Client: The target is a cupin domain-containing protein from Micrococcales: MRVVTLPRRRIEAFASSGVVMDFLPTVTGGRTGVRLARIDAGGTLGRHRAPTRQMFAVVEGTGVVSTTGYPDVVVGVGQAVLWEPGEDHETRAGTAMLVAVVELDGDLELGPEHVLGEVPGPS

The starting minibinder has 93 residues: SKEEDELYEKFGLGPDMSSKEKEKIAKEFLKTLLNFYEEIKKEDPERAKRFAKNPLNLLQAPVLIEYLKDKDPELVEKVLKEIPEVKEYIKSQ

Co-folded model of the target and the binder:
Amino acid sequence: MRVVTLPRRRIEAFASSGVVMDFLPTVTGGRTGVRLARIDAGGTLGRHRAPTRQMFAVVEGTGVVSTTGYPDVVVGVGQAVLWEPGEDHETRAGTAMLVAVVELDGDLELGPEHVLGEVPGPS
Amino acid sequence: SKEEDELYEKFGLGPDMSSKEKEKIAKEFLKTLLNFYEEIKKEDPERAKRFAKNPLNLLQAPVLIEYLKDKDPELVEKVLKEIPEVKEYIKSQ
Repeated sequence: MRVVTLPRRRIEAFASSGVVMDFLPTVTGGRTGVRLARIDAGGTLGRHRAPTRQMFAVVEGTGVVSTTGYPDVVVGVGQAVLWEPGEDHETRAGTAMLVAVVELDGDLELGPEHVLGEVPGPS
Repeated sequence: SKEEDELYEKFGLGPDMSSKEKEKIAKEFLKTLLNFYEEIKKEDPERAKRFAKNPLNLLQAPVLIEYLKDKDPELVEKVLKEIPEVKEYIKSQ
């Protein structure tokens, strides 16, 4: 399990105005499925095993993800959770959530802008 | 600024977002951290400690606290009071 950031940029090309775009990592190769999950405040996306690599990109709201073998993590707008195949996980919404759920058997292109900075901790 | 860089790096809260949007997202994150900490603590105090000590939660909390201390001091004070792991981490900085 990893948590990454999603770059957010103003779009001014093509005479655009009032547009801000979240850039999810590019998916290459393999089969890709994309879904949108809407979770009411206090709702739960019940624990299940990731059948393939999964990106859980938060578009709106904030919640807690629980992955077996890992401490629980707060995730919100501008962040995505990456699960590897076989990881059991559950999401509990703090506020109402809108999430882009991307399941893939190919690769994710993670650039420097998607990597969380090194997390200083007790060492 | 360092605060602005960390907000962008950790939350995607960059210069293209309004201050109002940034504040809303920051508050939602801290409120979610606090509410789930309190809920978990009632059932499993050791799990609550692990939740609060999680490097992703713990390292993000100081950035949000610094950002919100003048914008929502009541929420900041409540988080520091109710989650000793966050308070202790900030003191060790």

Where do they meet?

Consultant: Mostly along the target's strands. Binder helices 2, 3 and 4 cover a hydrophobic patch around target Val64, Val73 and Val74, bordered by the charged Asp72 and Arg92. Helix 1 and the following loop reach target Thr5, Arg8 and Arg10. All structures and binding outcomes here are computational estimates, not measurements.

Client: What does E43K do? Binder Glu43, in helix 2, has no steady contact with the target.

Consultant: Computed binding stays about level. Lysine makes no lasting contact either, which probably explains why the charge reversal is tolerated. The starting design remains the incumbent, the best so far, on which each variant is built.

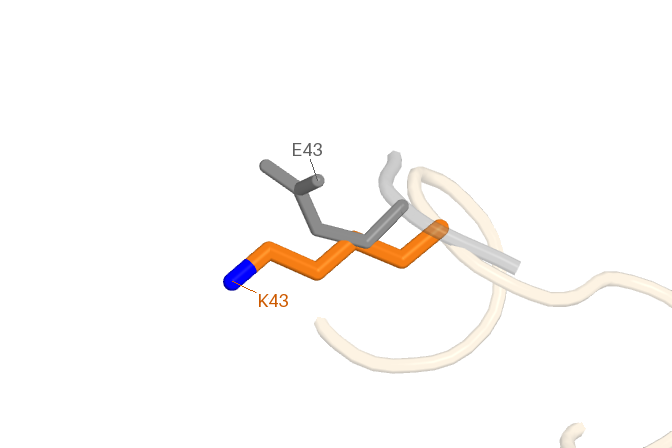
E43K, with the old side chain gray and the new one orange; target residues, otherwise blue, are too distant to appear. In every panel, a dashed line is a polar contact in that particular model; the description keeps to bonds found in a majority of the models.

Client: And F36L? Phe36, also in helix 2, rests against target Val64, Arg92, Ala93 and Gly94.

Consultant: Computed binding goes down. Leucine reaches only Val64, and binder Phe51 loses its own contact with that valine. A smaller hydrophobic side chain apparently cannot cover the same surface as the ring.

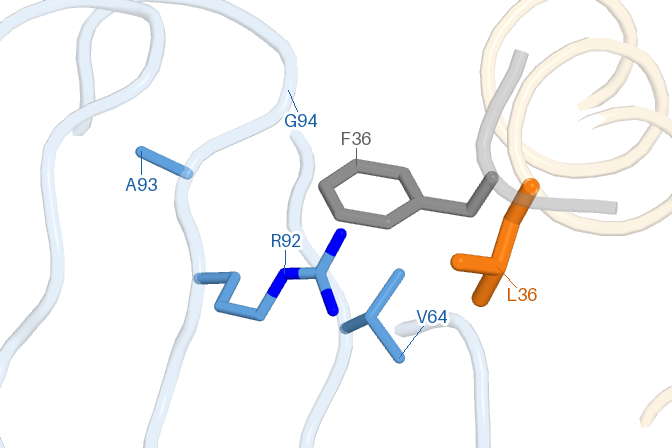
F36L beside target Val64, Arg92, Ala93 and Gly94.

Client: In the same helix, Phe29 lies against target Val74. How does F29E fare?

Consultant: Computed binding goes down sharply, and the variant cannot be placed reliably on the target. Its contacts are therefore unknown, but burying a charge beside valine is probably costly.

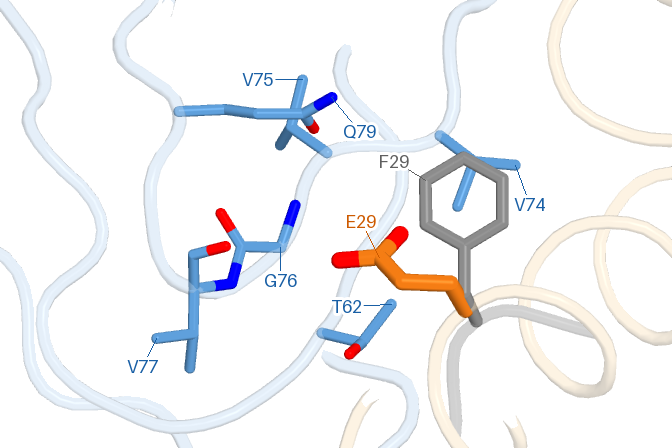
F29E laid onto the earlier design's pose, near target Thr62, Val74, Val75 and Val77.

Client: What about F36L with R47W? Besides the Phe36 ring, that replaces binder Arg47 in helix 3, which hydrogen-bonds to target Ser66 and forms a salt bridge with Asp72, near the target's own Arg47.

Consultant: Computed binding falls a long way, with no dependable placement. The drop exceeds that of F36L alone, suggesting that a bulky tryptophan in place of arginine's polar links adds to the damage.

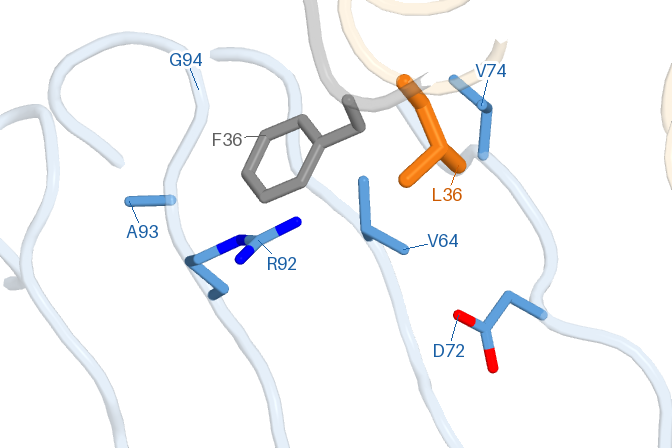
F36L in the double variant, with target Val64, Asp72, Val74 and Arg92.

Client: Leu59, in helix 4, makes no persistent target contact. What happens with L59Q?

Consultant: Computed binding goes up greatly, and this variant becomes the incumbent. Gln59 has no steady contact either. Elsewhere, binder Lys10 gains packing against target Thr5 and a hydrogen bond to the Val115 backbone, while binder Asp16 meets target Arg9. The effect may be indirect, as contacts at position 59 don't explain it.

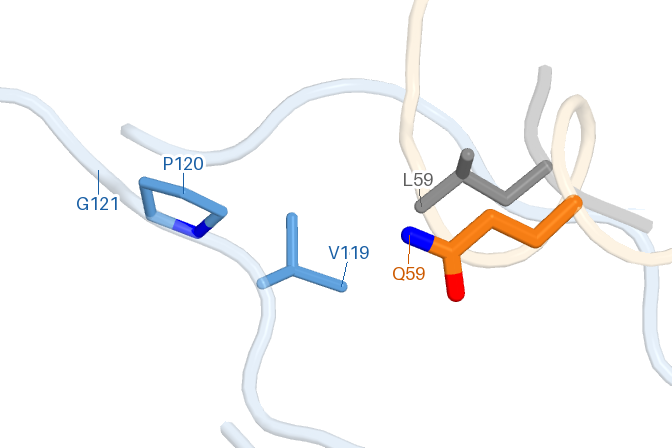
L59Q near target Val119, Pro120 and Gly121.

Client: And F51Q? Phe51, in helix 3, covers target Val64, Asp72, Val73 and Val74.

Consultant: That sends computed binding far down. Glutamine touches Asp72 and hydrogen-bonds to its backbone, but leaves the valines, and helix 1's contacts rearrange. The new hydrogen bond seems a poor exchange for broad hydrophobic packing.

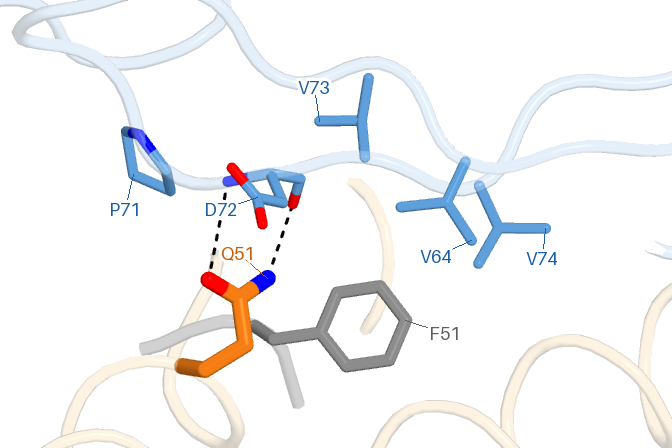
F51Q with target Val64, Asp72, Val73 and Val74.

Client: How about I25K with L56F? Ile25 in helix 2 touches target Val77, and Leu56 in helix 4 sits among target Val3, Val73, Leu116, Gly117 and Val119.

Consultant: Computed binding goes down. Lys25 trades packing for a hydrogen bond to the Val77 backbone, and Phe56 misses Gly117 and Val119. Binder Lys10 and Met17 also lose contacts. Poorer hydrophobic fit at either mutated position could be responsible.

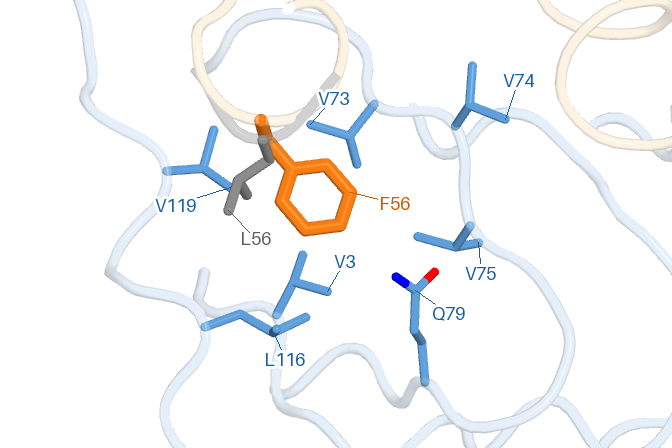
L56F among target Val3, Val73, Leu116 and Val119.

Client: In the incumbent, Phe36 contacts target Val64, Arg92 and Gly94. What does F36E give?

Consultant: A large fall in computed binding. Glutamate still touches Val64 and forms a salt bridge with Arg92, but sits near the negative target Asp72, and helix 1 loses contacts. Taken with F36L, this suggests the site prefers a broad, uncharged ring.

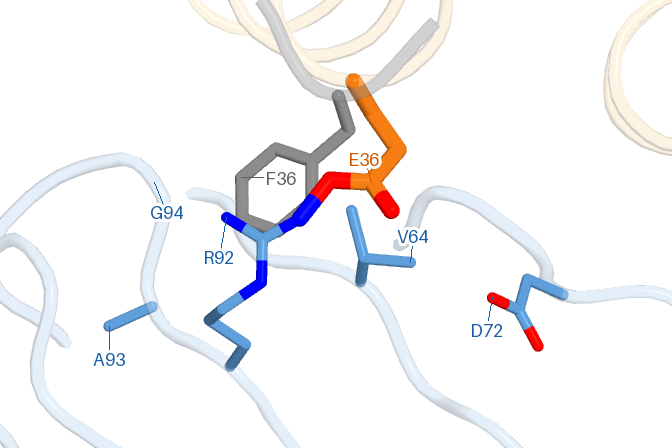
F36E beside target Val64, Asp72 and Arg92.

Client: What of E6K, where helix 1's Glu6 has no regular partner on the target?

Consultant: Computed binding hardly moves, so the mutation is not kept. Lys6 finds no partner either.

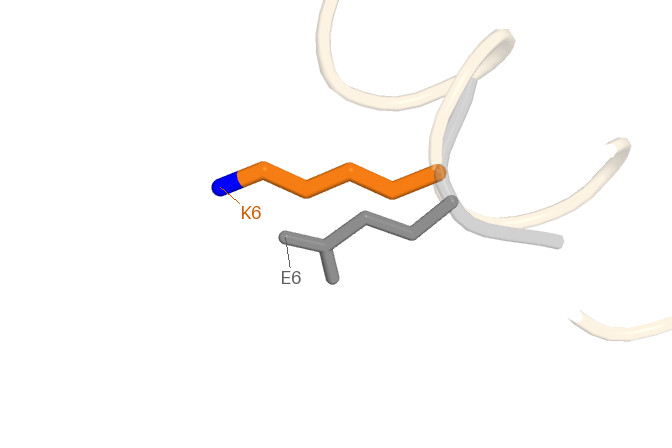
E6K, with no target residue near enough to draw.

Client: Leu64 in binder helix 4 also lacks a steady target contact. How does L64F do?

Consultant: Computed binding goes up, and L64F joins L59Q in the incumbent. The ring makes no lasting target contact. Binder Glu28 gains a hydrogen bond to target Thr95, while binder Glu21 approaches the like-charged target Glu60. Altered packing within the binder might be the cause, but the contacts don't settle it.

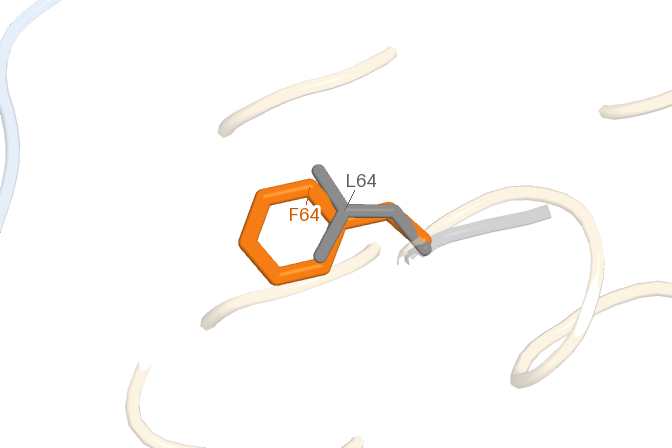
L64F, with no target residue in drawing range.

Client: And E28V with R47K? Glu28 in helix 2 hydrogen-bonds to target Thr62 and Thr95, near Glu60. Binder Arg47 links to target Ser66 and Asp72.

Consultant: Together they bring computed binding down steeply. Val28 rests against both threonines without hydrogen bonds, and Lys47 only grazes Asp72. Lysine may lack the reach and bonding geometry of arginine, though this variant cannot separate the two mutations.

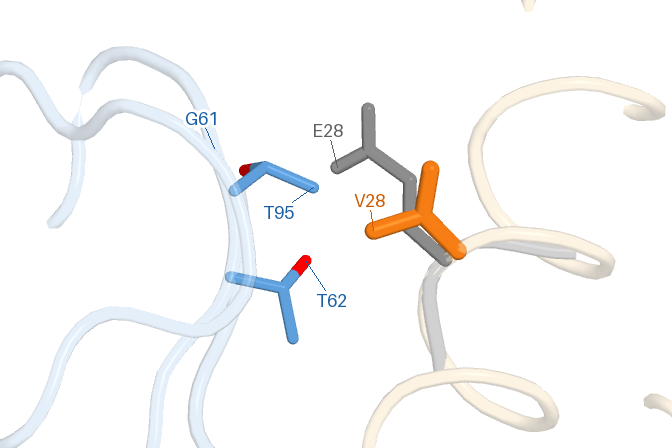
E28V with target Gly61, Thr62 and Thr95.

Client: What if E6K comes with P62K, in helix 4? Neither original residue keeps contact with the target.

Consultant: Computed binding goes up, and both mutations enter the incumbent. Neither lysine engages the target steadily, though binder Lys10 gains a backbone hydrogen bond to target Thr5. E6K alone changes little in the earlier incumbent, which points to P62K or the combination. Removing a proline may steady the helix.

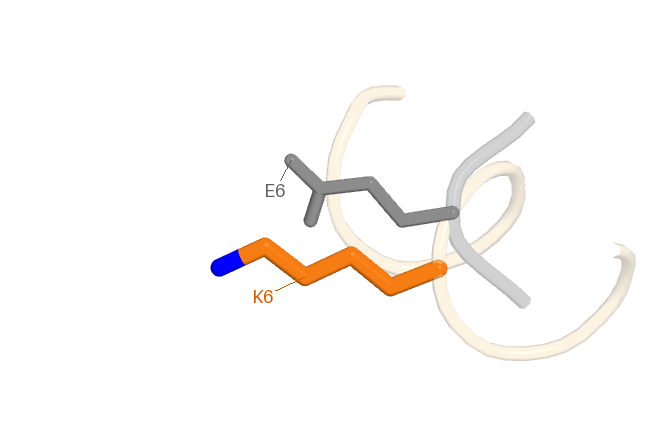
E6K in the double variant, with no target residue close enough to show.

Client: Arg50 in helix 3 just brushes target Pro71. Does R50K matter?

Consultant: Computed binding is essentially unchanged, and the incumbent stays. Lysine brushes Pro71 too, so the position looks peripheral. Binder Pro55 loses contact with target Pro120 at no evident cost.

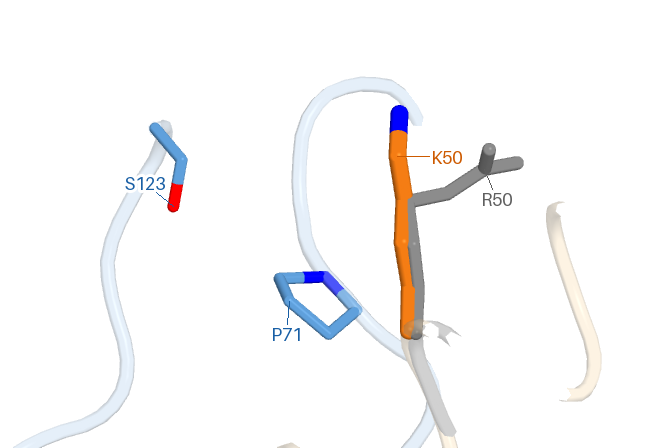
R50K near target Pro71 and Ser123.

Client: What about K10V with E28K? Lys10 in helix 1 packs against target Thr5, bonds to it through the backbone, and hydrogen-bonds to the Val115 backbone. Glu28 bonds to target Thr62 and Thr95.

Consultant: Computed binding goes down heavily. Val10 keeps the backbone bond to Thr5 and touches target Leu116, but loses the Val115 bond. Lys28 retains only packing against Thr95, and binder Lys24 loses its salt bridge to target Glu60. Either the shorter side chain at 10 or the positive charge near Lys24 could contribute.

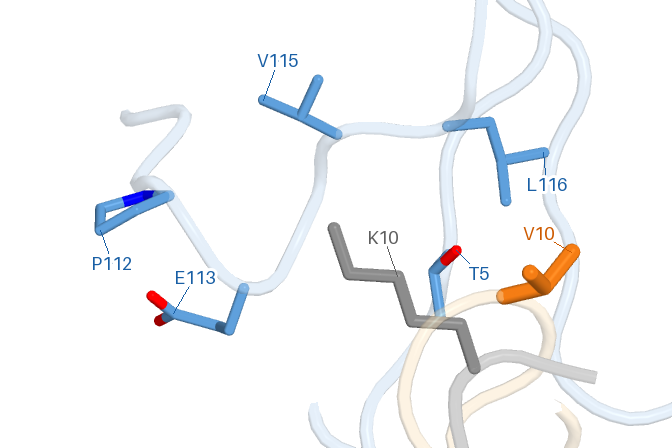
K10V with target Thr5, Val115 and Leu116.

Client: And S18G? Ser18, in the loop after helix 1, has no stable target contact.

Consultant: There is no real change in computed binding, so serine stays. Glycine also makes no contact, and any added flexibility appears tolerated.

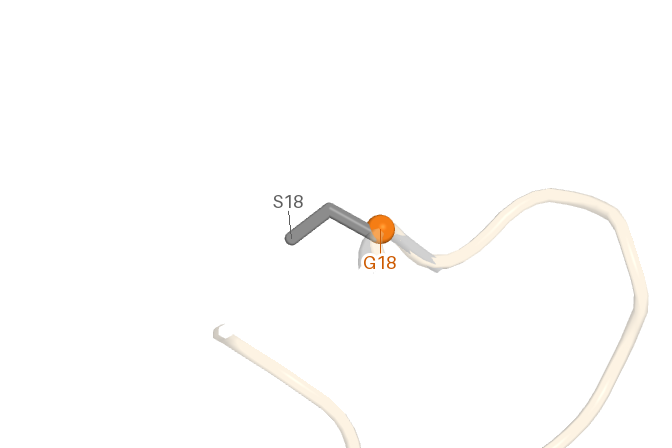
S18G, with the target too far away to draw.

Client: How does E28N fare alone, given Glu28's hydrogen bonds to target Thr62 and Thr95?

Consultant: Computed binding holds about steady. Asparagine touches Thr95 without either bond, suggesting that neither those bonds nor the negative charge is essential. The incumbent keeps glutamate.

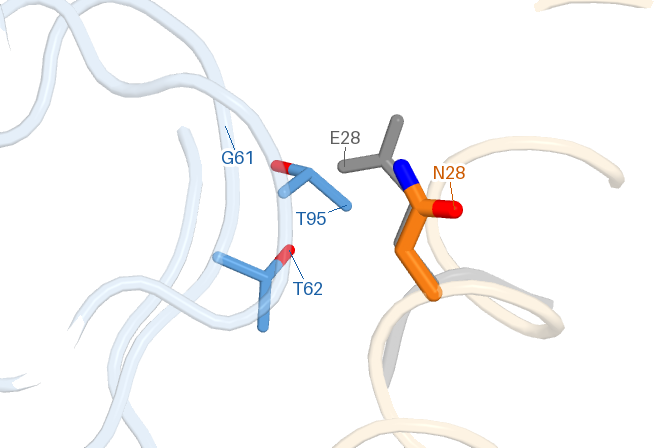
E28N beside target Gly61, Thr62 and Thr95.

Client: And E28Q, replacing that same glutamate near target Glu60?

Consultant: Again computed binding is about level, and the incumbent stands. Glutamine keeps the bond to target Thr62 and the packing against Thr95. Removing the like charge near Glu60 brings no apparent net gain.

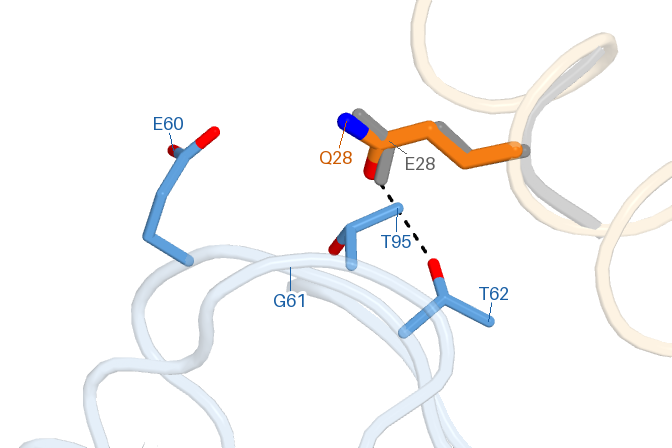
E28Q beside target Glu60, Thr62 and Thr95.

Client: Glu39 in helix 2 forms a salt bridge with target Arg92. What does E39D do?

Consultant: It leaves computed binding much the same and is not adopted. The shorter aspartate still pairs with Arg92, which probably suffices. Binder Phe36 shifts from target Ala93 and Gly94 toward Asp72.

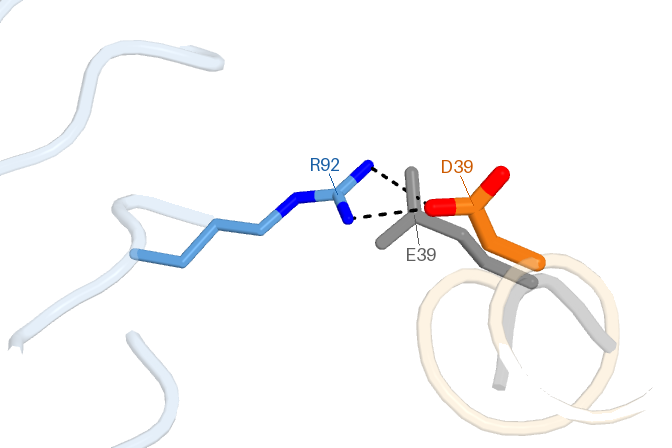
E39D with target Arg92.

Client: How about I40V with Q60R? Ile40 in helix 2 skims target Asp72, and Gln60 in helix 4 hydrogen-bonds to target Gln79.

Consultant: Computed binding stays roughly where it is, so neither is kept. Val40 has no steady contact, while Arg60 keeps the Gln79 bond and adds one to the target's Val74 backbone. The mutations may each be neutral or may offset one another.

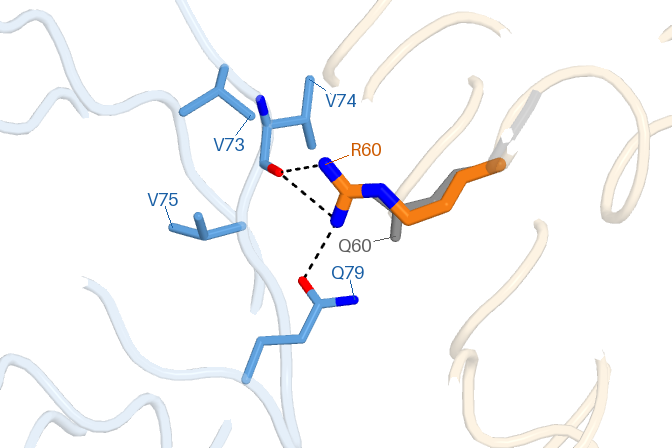
Q60R with target Val73, Val74, Val75 and Gln79.

Client: Which design comes out best overall?

Consultant: The one carrying E6K, L59Q, P62K and L64F: SKEEDKLYEKFGLGPDMSSKEKEKIAKEFLKTLLNFYEEIKKEDPERAKRFAKNPLNLQQAKVFIEYLKDKDPELVEKVLKEIPEVKEYIKSQ

Its computed binding is far above the start's, and its interface is predicted with confidence.

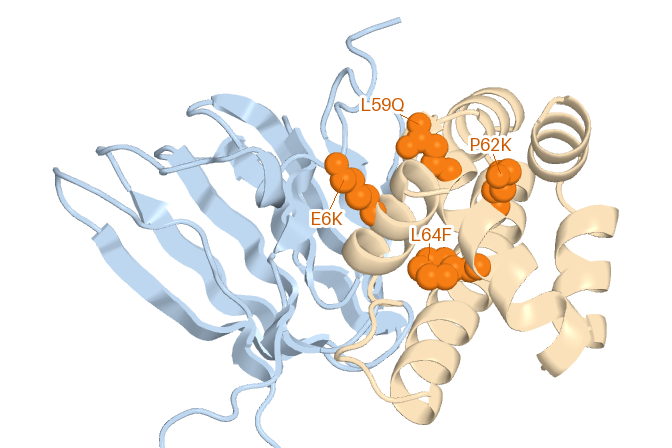
The final complex, with the target pale blue, the binder pale orange and the side chains that differ from the start as orange spheres.

Client: So what does this target want from a binder?

Consultant: The predictions favor aromatic rings at binder positions 29, 36 and 51, covering the patch around target Val64 and Val74. Glutamate at 29 or 36, leucine at 36 and glutamine at 51 all lower computed binding, even where a new polar bond forms. They also favor keeping binder Arg47 by target Ser66 and Asp72, binder Lys10 by target Thr5 and Val115, and aliphatic side chains at 25 and 56, though that evidence comes only from paired mutations.

At the rim, binder position 39 accepts either acidic residue opposite target Arg92. Position 28 accepts glutamate, glutamine or asparagine, while valine and lysine remain suspect from their pairings. The predicted gains come from variants that leave the hydrophobic contact residues in place and change helix 4 positions with no steady target contact: glutamine at 59, phenylalanine at 64, and lysine at 62 together with lysine at 6 in helix 1.